The starting design was a nanobody (VHH) modelled against an endonuclease domain-containing protein from Geodermatophilaceae. The target sequence may represent just one domain of that protein.

Target: MRLLLHRSDLPTPTAQHRVLDARGRFVAIVDFAWPERRIALEYDGRWHGEPGQFAKDRARLNRLTAAGWRVLFVTAEDMRDPALLLRRIAAALAW

Starting nanobody: QVQLVESGGGLVQAGDSLRLSCAASGRIFGLMDMGWFRQAPGKERERVASIGLDGGIIDYADSVKGRFTISRDNAKRTLYLQMNTLKPEDTAVYYCAALDMVFQEYWGQGTQVTVSS

Computed backbone of the complex, before any changes:
Amino acid sequence: MRLLLHRSDLPTPTAQHRVLDARGRFVAIVDFAWPERRIALEYDGRWHGEPGQFAKDRARLNRLTAAGWRVLFVTAEDMRDPALLLRRIAAALAW
Amino acid sequence: QVQLVESGGGLVQAGDSLRLSCAASGRIFGLMDMGWFRQAPGKERERVASIGLDGGIIDYADSVKGRFTISRDNAKRTLYLQMNTLKPEDTAVYYCAALDMVFQEYWGQGTQVTVSS
Repeated sequence: MRLLLHRSDLPTPTAQHRVLDARGRFVAIVDFAWPERRIALEYDGRWHGEPGQFAKDRARLNRLTAAGWRVLFVTAEDMRDPALLLRRIAAALAW
Repeated sequence: QVQLVESGGGLVQAGDSLRLSCAASGRIFGLMDMGWFRQAPGKERERVASIGLDGGIIDYADSVKGRFTISRDNAKRTLYLQMNTLKPEDTAVYYCAALDMVFQEYWGQGTQVTVSS
């Protein structure tokens, strides 16, 4: 995914970006971000298998959303159509 | 699946106000970012204003800042644009738009706003 974003005409994202809420409290570290637009990408290519991981992931997403971030989870299936993926990211960035 | 219908456009004089409305249908309206875009003849479509799903993140194009106000009423599934101190440069087709959680865009058919000097 990093190479796809780098080779695109999209603005360069920040990797491993620390997201803060309106009070400056830590929310999460996201894989790729455009902080000025509050857009994040997360690559969901692997099963982790940890007990309670689903609940932690849902709570984390809720906090990101409450902080005003748009988060796209990119799957292996999405990577099979990179042109569509890039168009959706470009659309969100134009907002 | 999601339908957006704009209303409130028309012909007005410079300095007048208009209020645009966008009625949205769909189950997940409260989970969508909403926005107003416009396209003047011979120009590219541009963002006018956007508002986050909870109303907390609001952005305006510099050309409308201080004159236009975006708002949403999630209970009524309606997006609004209050346009004050209209200028001839604001003449365009205005589109309501939504962006869902997978970055799919939805667009209305547009409403014409014409500002004569």

Residues are numbered sequentially along each chain, not by an antibody scheme. All structures and changes in binding described here were computed, and none was measured.

The nanobody sat across target strands and the helix bearing R88, A91 and A92. Binder residues D33, F37, R47, A97 and L99 gathered around W95, the last residue of the target sequence, and D33 also formed a salt bridge with target R70. From CDR3, F103 lay against target I39, R70, L72, R88 and A92, while Q104 and E105 made hydrogen bonds to target R88 and W95, respectively. In CDR2, I57 rested on target G68. Every edit below was made in the binder, on the running best, which at first was this design.

The first mutant combined D33N, L99S and E105Q and scored far below the start. It could not be placed reliably on the target, so its contacts are unknown. The edits removed the charge that paired with target R70, shrank a hydrophobic side chain lying on A92 and W95, and neutralized a hydrogen-bond partner of W95. Any of these could have mattered.

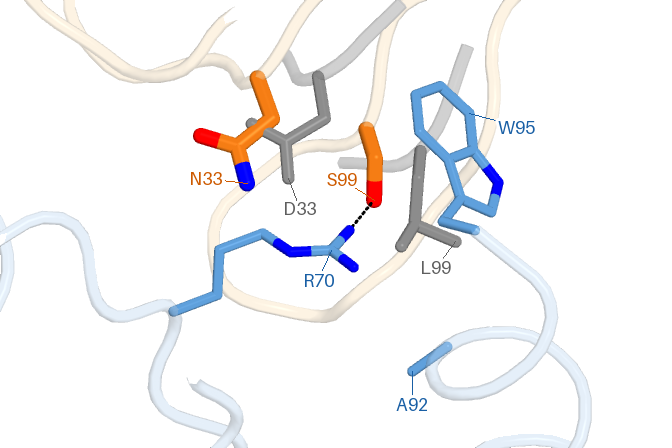
Binder edits L99S and D33N beside target R70, A92 and W95, with old side chains gray, new ones orange and target residues blue. Dashes in these pictures mark polar contacts in a single prediction; only those that persist from model to model count as bonds in the text.

D33F, G35S and D59K together were predicted to be very damaging, again without a dependable pose. Phenylalanine could not reproduce the salt bridge from CDR1 to target R70, a plausible cost. Binder G35 had only grazed target W95, and D59 in CDR2 had made no lasting contact.

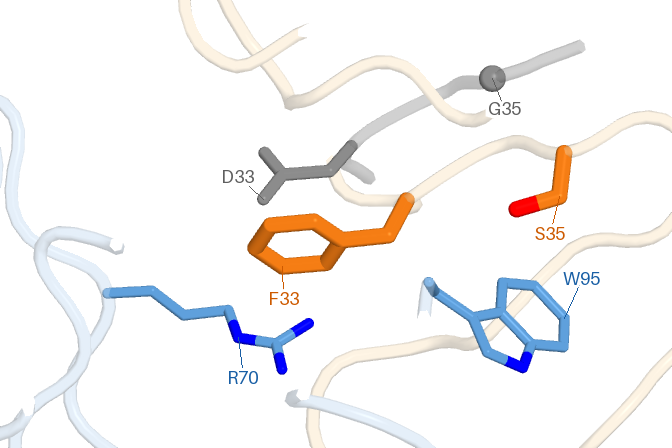
Binder edits D33F and G35S near target R70 and W95.

The CDR3 pair F103V and E105G also scored far below the start, and its binding mode was unresolved. Valine is probably too short to span the patch from target I39 to A92 that the ring had covered. Glycine gave up the side chain that met target A91 and W95.

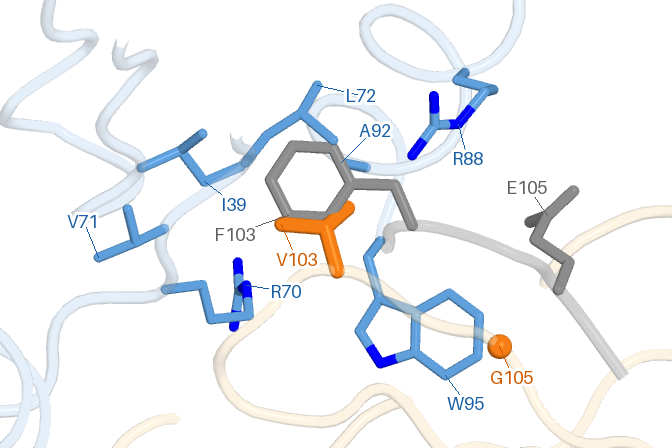
Binder edits F103V and E105G with target I39, R70, V71, L72, R88, A92 and W95.

A mutant carrying M34R and D59N was predicted to be damaging and had no trustworthy placement. Binder M34 had merely brushed target W95 and D59 had no regular partner, so the contacts do not explain the result. Position 34 usually points into a nanobody's core, where arginine might disturb the fold.

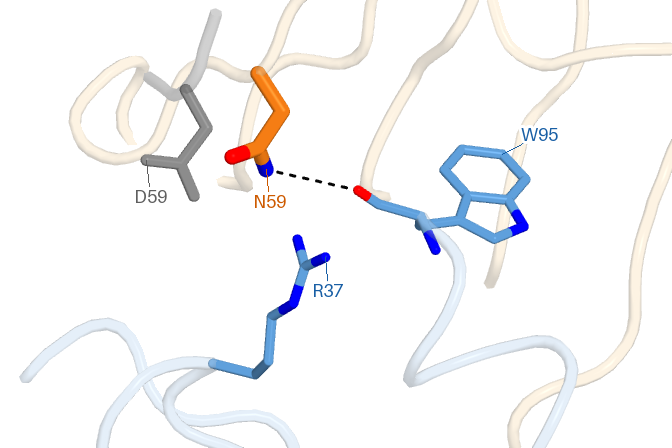
Binder edit D59N shown with target R37 and W95.

With D33W and L99V, the design scored below the start and its pose was uncertain. Both positions had bordered target W95. Tryptophan forfeited the charge pairing with target R70, while the shorter valine may have reached less well toward A92 and W95.

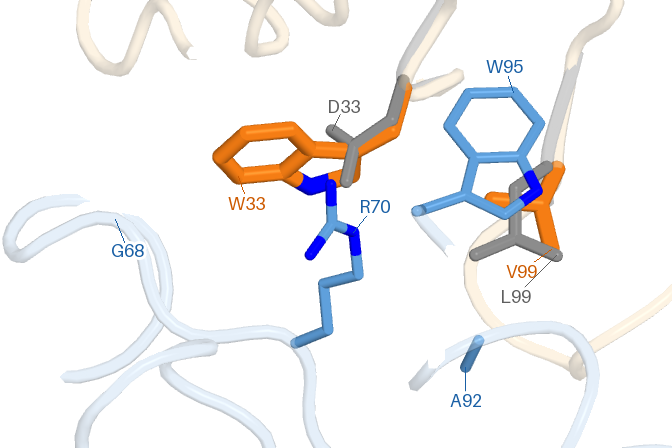
Binder edits D33W and L99V, laid onto the earlier design's pose, with target G68, R70, A92 and W95.

M101F and V102R, neighbors in CDR3, were predicted to be highly advantageous, and this mutant became the running best. V102 had scarcely reached target L72 and R88. The arginine lay along L72, donated a hydrogen bond to the F73 backbone and formed a salt bridge with D78, although it also came near the positive R88. A long side chain with a charged tip suits such a site, crossing hydrophobic surface to reach polar partners. F101, like the methionine before it, only skimmed target V71 and L72. The contacts point to R102, but the edits were not tested apart.

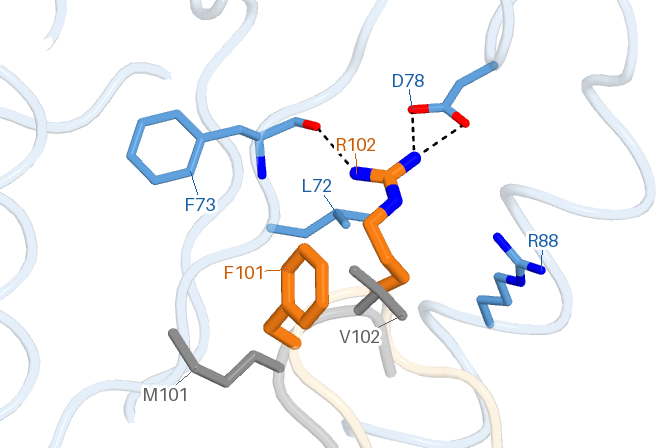
Binder edits V102R and M101F with target L72, F73, D78 and R88.

Introducing R102Y and Q104Y gave a mutant that scored far below the new running best. Y102 found a hydrogen bond to target D44, leaned on F73 and T75 and made a backbone hydrogen bond with R88, but the D78 salt bridge was gone. Y104 hardly met target R88, to which the glutamine had bonded. Binder F101 gained contacts with target L61 and F73, while F103 left I39 and R47 lost a hydrogen bond to the W95 backbone. The new contacts apparently did not make up for those displaced.

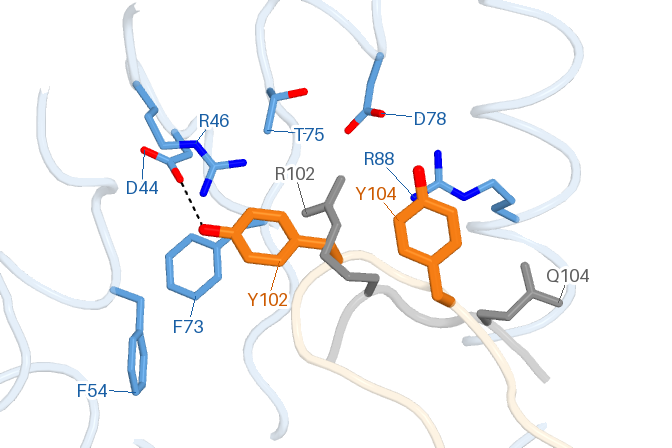
Binder edits R102Y and Q104Y among target D44, R46, F54, F73, T75, D78 and R88.

Three aromatic edits, L53F, I57F and E105Y, were together predicted to be strongly damaging, and no clear pose emerged. In CDR2, L53 had had no consistent target contact and I57 had rested on target G68. The rings may have fitted poorly there, or the loss of the glutamate that bonded to target W95 may have been responsible.

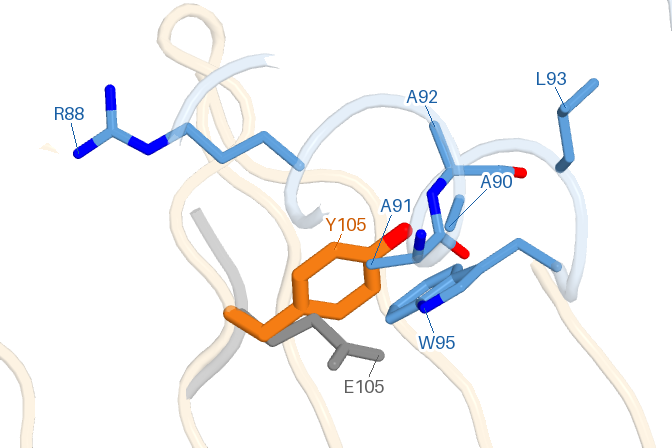
Binder edit E105Y, laid onto the earlier design's pose, beside target R88, A90, A91, A92, L93 and W95.

The mutant with M32Y, G52M and L99M scored above the running best and replaced it. In CDR2, where the glycine had made no stable contact, M52 reached target G68 and R70, although binder I57 came away from G68. M99 kept the leucine's contacts with target A92 and W95 and added A91. Flexible, unbranched methionines may mold well to this surface of small residues and exposed side chains. Position 32 in CDR1 had no persistent contact before or after the edit, and credit cannot be divided among the three.

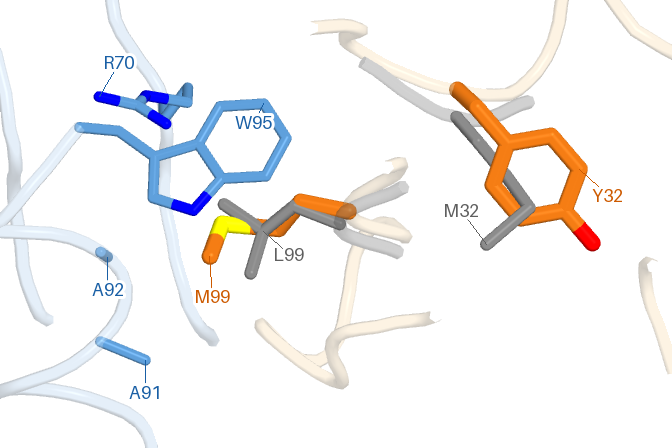
Binder edits L99M and M32Y with target R70, A91, A92 and W95.

D33P, paired with the reversion M99L, was predicted to be severely damaging. Proline still touched target R70 but lost both the salt bridge and the contact with W95, and leucine no longer reached A91. Binder L53 picked up target T65. Since leucine had served at 99 in earlier running bests, the proline is the likelier main cause, perhaps also by constraining the CDR1 backbone.

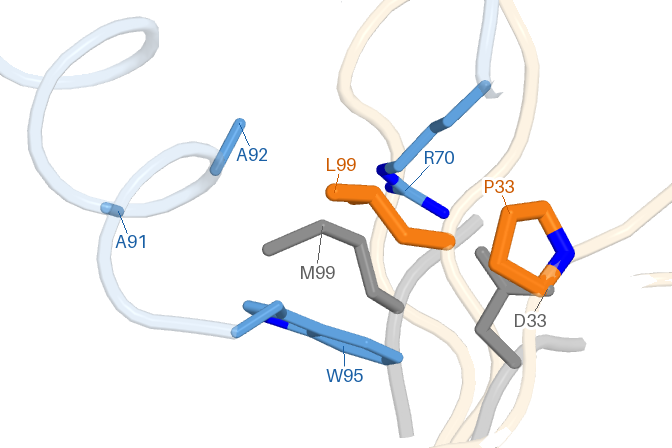
Binder edits M99L and D33P with target R70, A91, A92 and W95.

S50Y, R102K and F103Y yielded a mutant that scored well below the running best and lacked a reliable pose. The edits put a large ring where a CDR2 serine had just reached target W95, altered the charged group facing D78, and added a hydroxyl to the ring lying on I39, V71 and L72. Crowding or burial of that hydroxyl is possible, but neither was established.

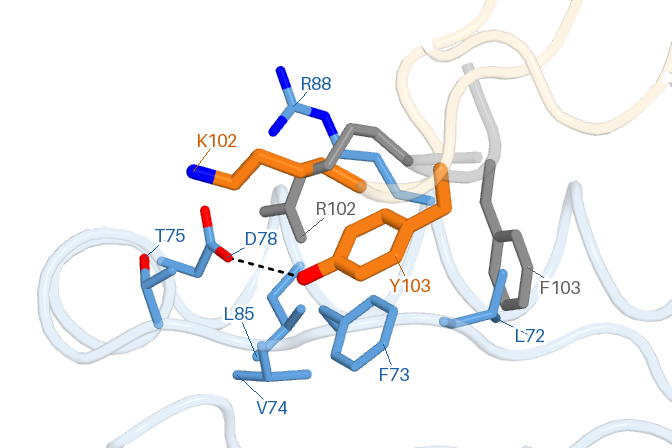
Binder edits F103Y and R102K with target L72, F73, V74, T75, D78, L85 and R88.

A97T with F103R was likewise predicted to be very damaging, leaving the complex poorly defined. Arginine at 103 would bring a positive charge to a largely hydrophobic patch flanked by target R70 and R88. The branched threonine might also have crowded target W95, against which the small alanine had fitted.

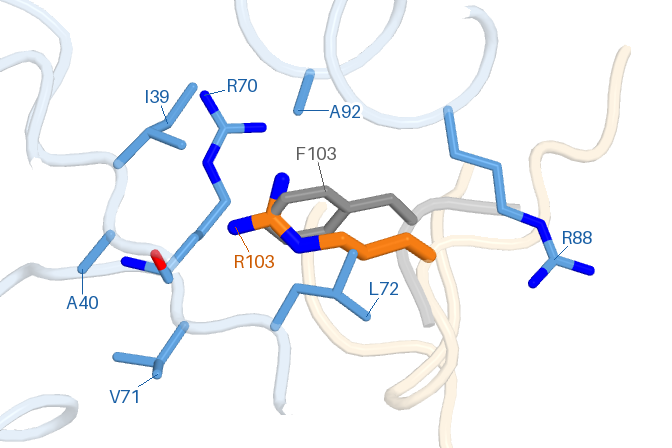
Binder edit F103R, laid onto the earlier design's pose, with target I39, A40, R70, V71, L72, R88 and A92.

The mutant bearing Y32Q and M99W scored far below the running best and could not be positioned with confidence. A rigid indole may be too bulky for the space that methionine filled between target A91, A92 and W95. Binder Y32 had shown no sustained contact, though a role in shaping CDR1 cannot be excluded.

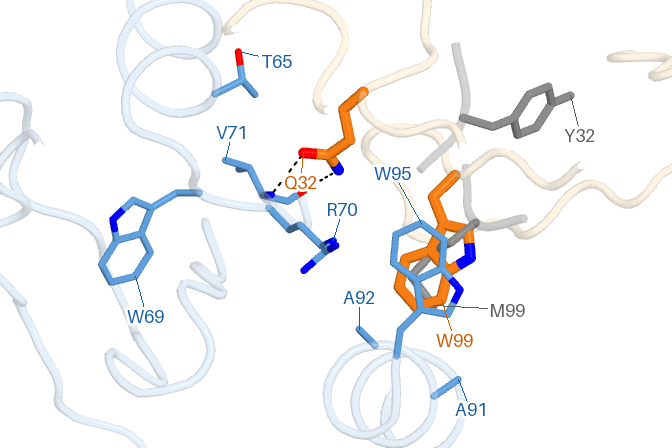
Binder edits M99W and Y32Q with target T65, W69, R70, V71, A91, A92 and W95.

R102K and E105Y were predicted to be heavily damaging as a pair. Yet lysine kept the contact with target L72, the hydrogen bond to the F73 backbone and the D78 salt bridge. Tyrosine lay against target A91, A92 and W95, trading the hydrogen bond to W95 for one to the A91 backbone, and binder M99 gained R70. Apart from that lost bond, the contacts offer little explanation for so large a drop.

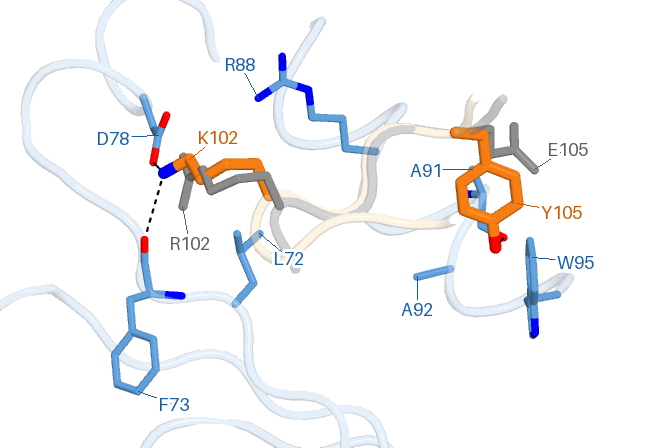
Binder edits R102K and E105Y with target L72, F73, D78, R88, A91, A92 and W95.

Two CDR2 edits, S50R and G55A, scored above the running best and were carried forward. Where serine had been at the edge of contact, R50 lay against target W95 and formed a hydrogen bond to its backbone. Binder E105 now pressed against W95 too. Arginine can cover an aromatic ring while donating hydrogen bonds, which may have outweighed its closeness to the like-charged target R70. A55 added only a light touch on target T65 and A66, so R50 looks more important, though it was never tested alone.

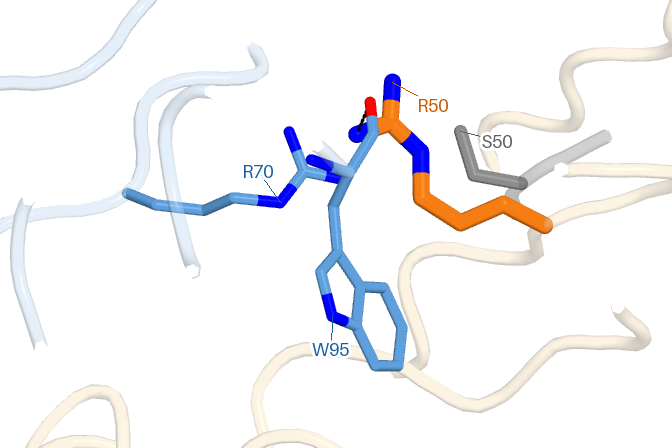
Binder edit S50R beside target R70 and W95.

D33W returned, this time with Q104D, and the mutant was predicted to be damaging. The tryptophan spread over target I39, R70, A92 and W95 but could not form the R70 salt bridge. D104 replaced a hydrogen bond to target R88 with a salt bridge, and binder E105 lost its packing against W95. Broader coverage and a new ion pair elsewhere seemingly failed to replace what the aspartate at 33 had supplied.

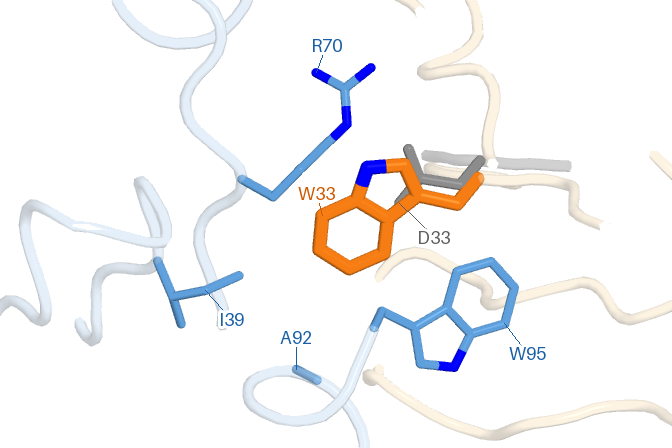
Binder edit D33W with target I39, R70, A92 and W95.

Combining D33N, A55L and R102P produced a mutant that scored far below the running best, with no credible pose. It removed the binder's charged partners for both target R70 and D78, and proline may have distorted CDR3 as well. The effect of a larger side chain near target T65 and A66 could not be separated from these.

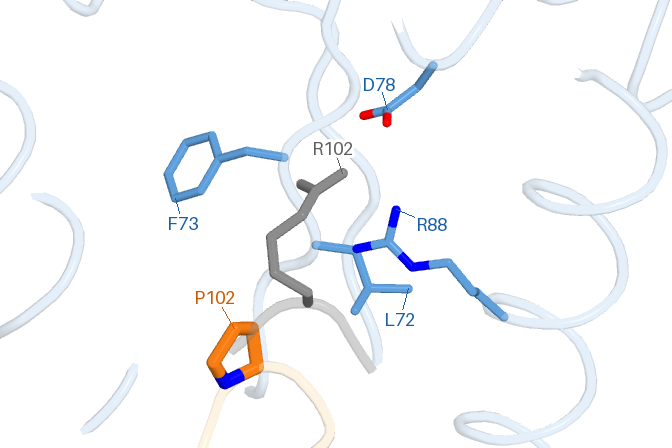
Binder edit R102P with target L72, F73, D78 and R88.

For D33E and R102N, the predicted effect was damaging. Glutamate preserved the contacts with target R70 and W95, including the salt bridge. The short asparagine lost L72, F73 and D78, making only a backbone hydrogen bond with target R88. Binder F101 gained target L61, but M52 left T65, Q104 lost its bond to R88 and E105 stopped packing against W95. The changes suggest that position 102 was the main problem.

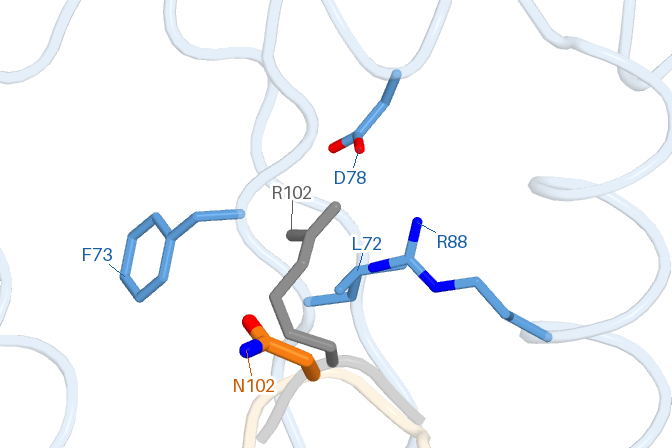
Binder edit R102N with target L72, F73, D78 and R88.

The mutant with F103L and E105V scored far below the running best. Leucine retained target L72 and A92 but fell short of I39, R70, V71 and R88. Valine still touched target A91 and W95 but had no polar group for the hydrogen bond. Binder R50 and Q104 also lost their hydrogen bonds to the target, suggesting that the smaller side chains loosened the surrounding interface.

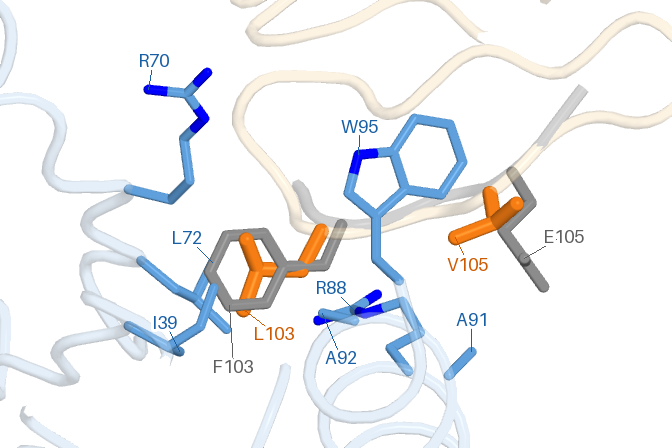
Binder edits F103L and E105V with target I39, R70, L72, R88, A91, A92 and W95.

The best design overall was therefore the mutant that added S50R and G55A, on top of M101F, V102R, M32Y, G52M and L99M. It scored far above the start and had a confidently predicted interface. In its model, binder Y32 lay against target R70 and V71 and bonded to the V71 backbone, contacts not seen when it was introduced. Binder M52 and D54 both reached target T65.

Final nanobody: QVQLVESGGGLVQAGDSLRLSCAASGRIFGLYDMGWFRQAPGKERERVARIMLDAGIIDYADSVKGRFTISRDNAKRTLYLQMNTLKPEDTAVYYCAAMDFRFQEYWGQGTQVTVSS

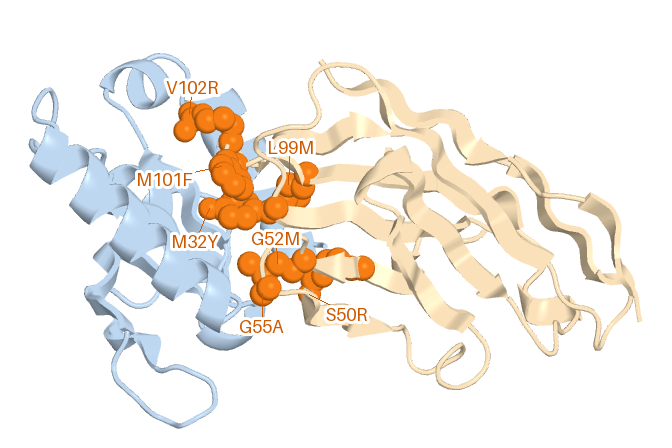
The whole final complex, with the target pale blue, the binder pale orange and side chains that differ from the start as orange spheres.

On this target, the predictions favor a binder that encloses W95, covers the hydrophobic patch around I39, L72 and A92, and meets R70 and D78 with opposite charges. In this nanobody, that meant aspartate at 33 for target R70, phenylalanine at 103 for the patch, and arginine at 102 to reach across L72 to F73 and D78. Around target W95, they favor binder F37, a small A97, a flexible M99, and R50 and E105 as hydrogen-bond partners. Methionine at 52 and tyrosine at 32 extended the modelled interface along target R70, and glutamine at 104 met R88.

The predictions argue against removing the negative charge at 33 or 105, replacing the arginine at 102, making 103 smaller or more polar, or putting a very small or very bulky side chain at 99. Extra aromatic contact did not rescue mutants that gave up a salt bridge. Because every mutant carried several edits, these preferences are inferences from combinations, and they are firmest at binder positions 33, 102, 103 and 105, where several different replacements appeared only in mutants that scored below the running best.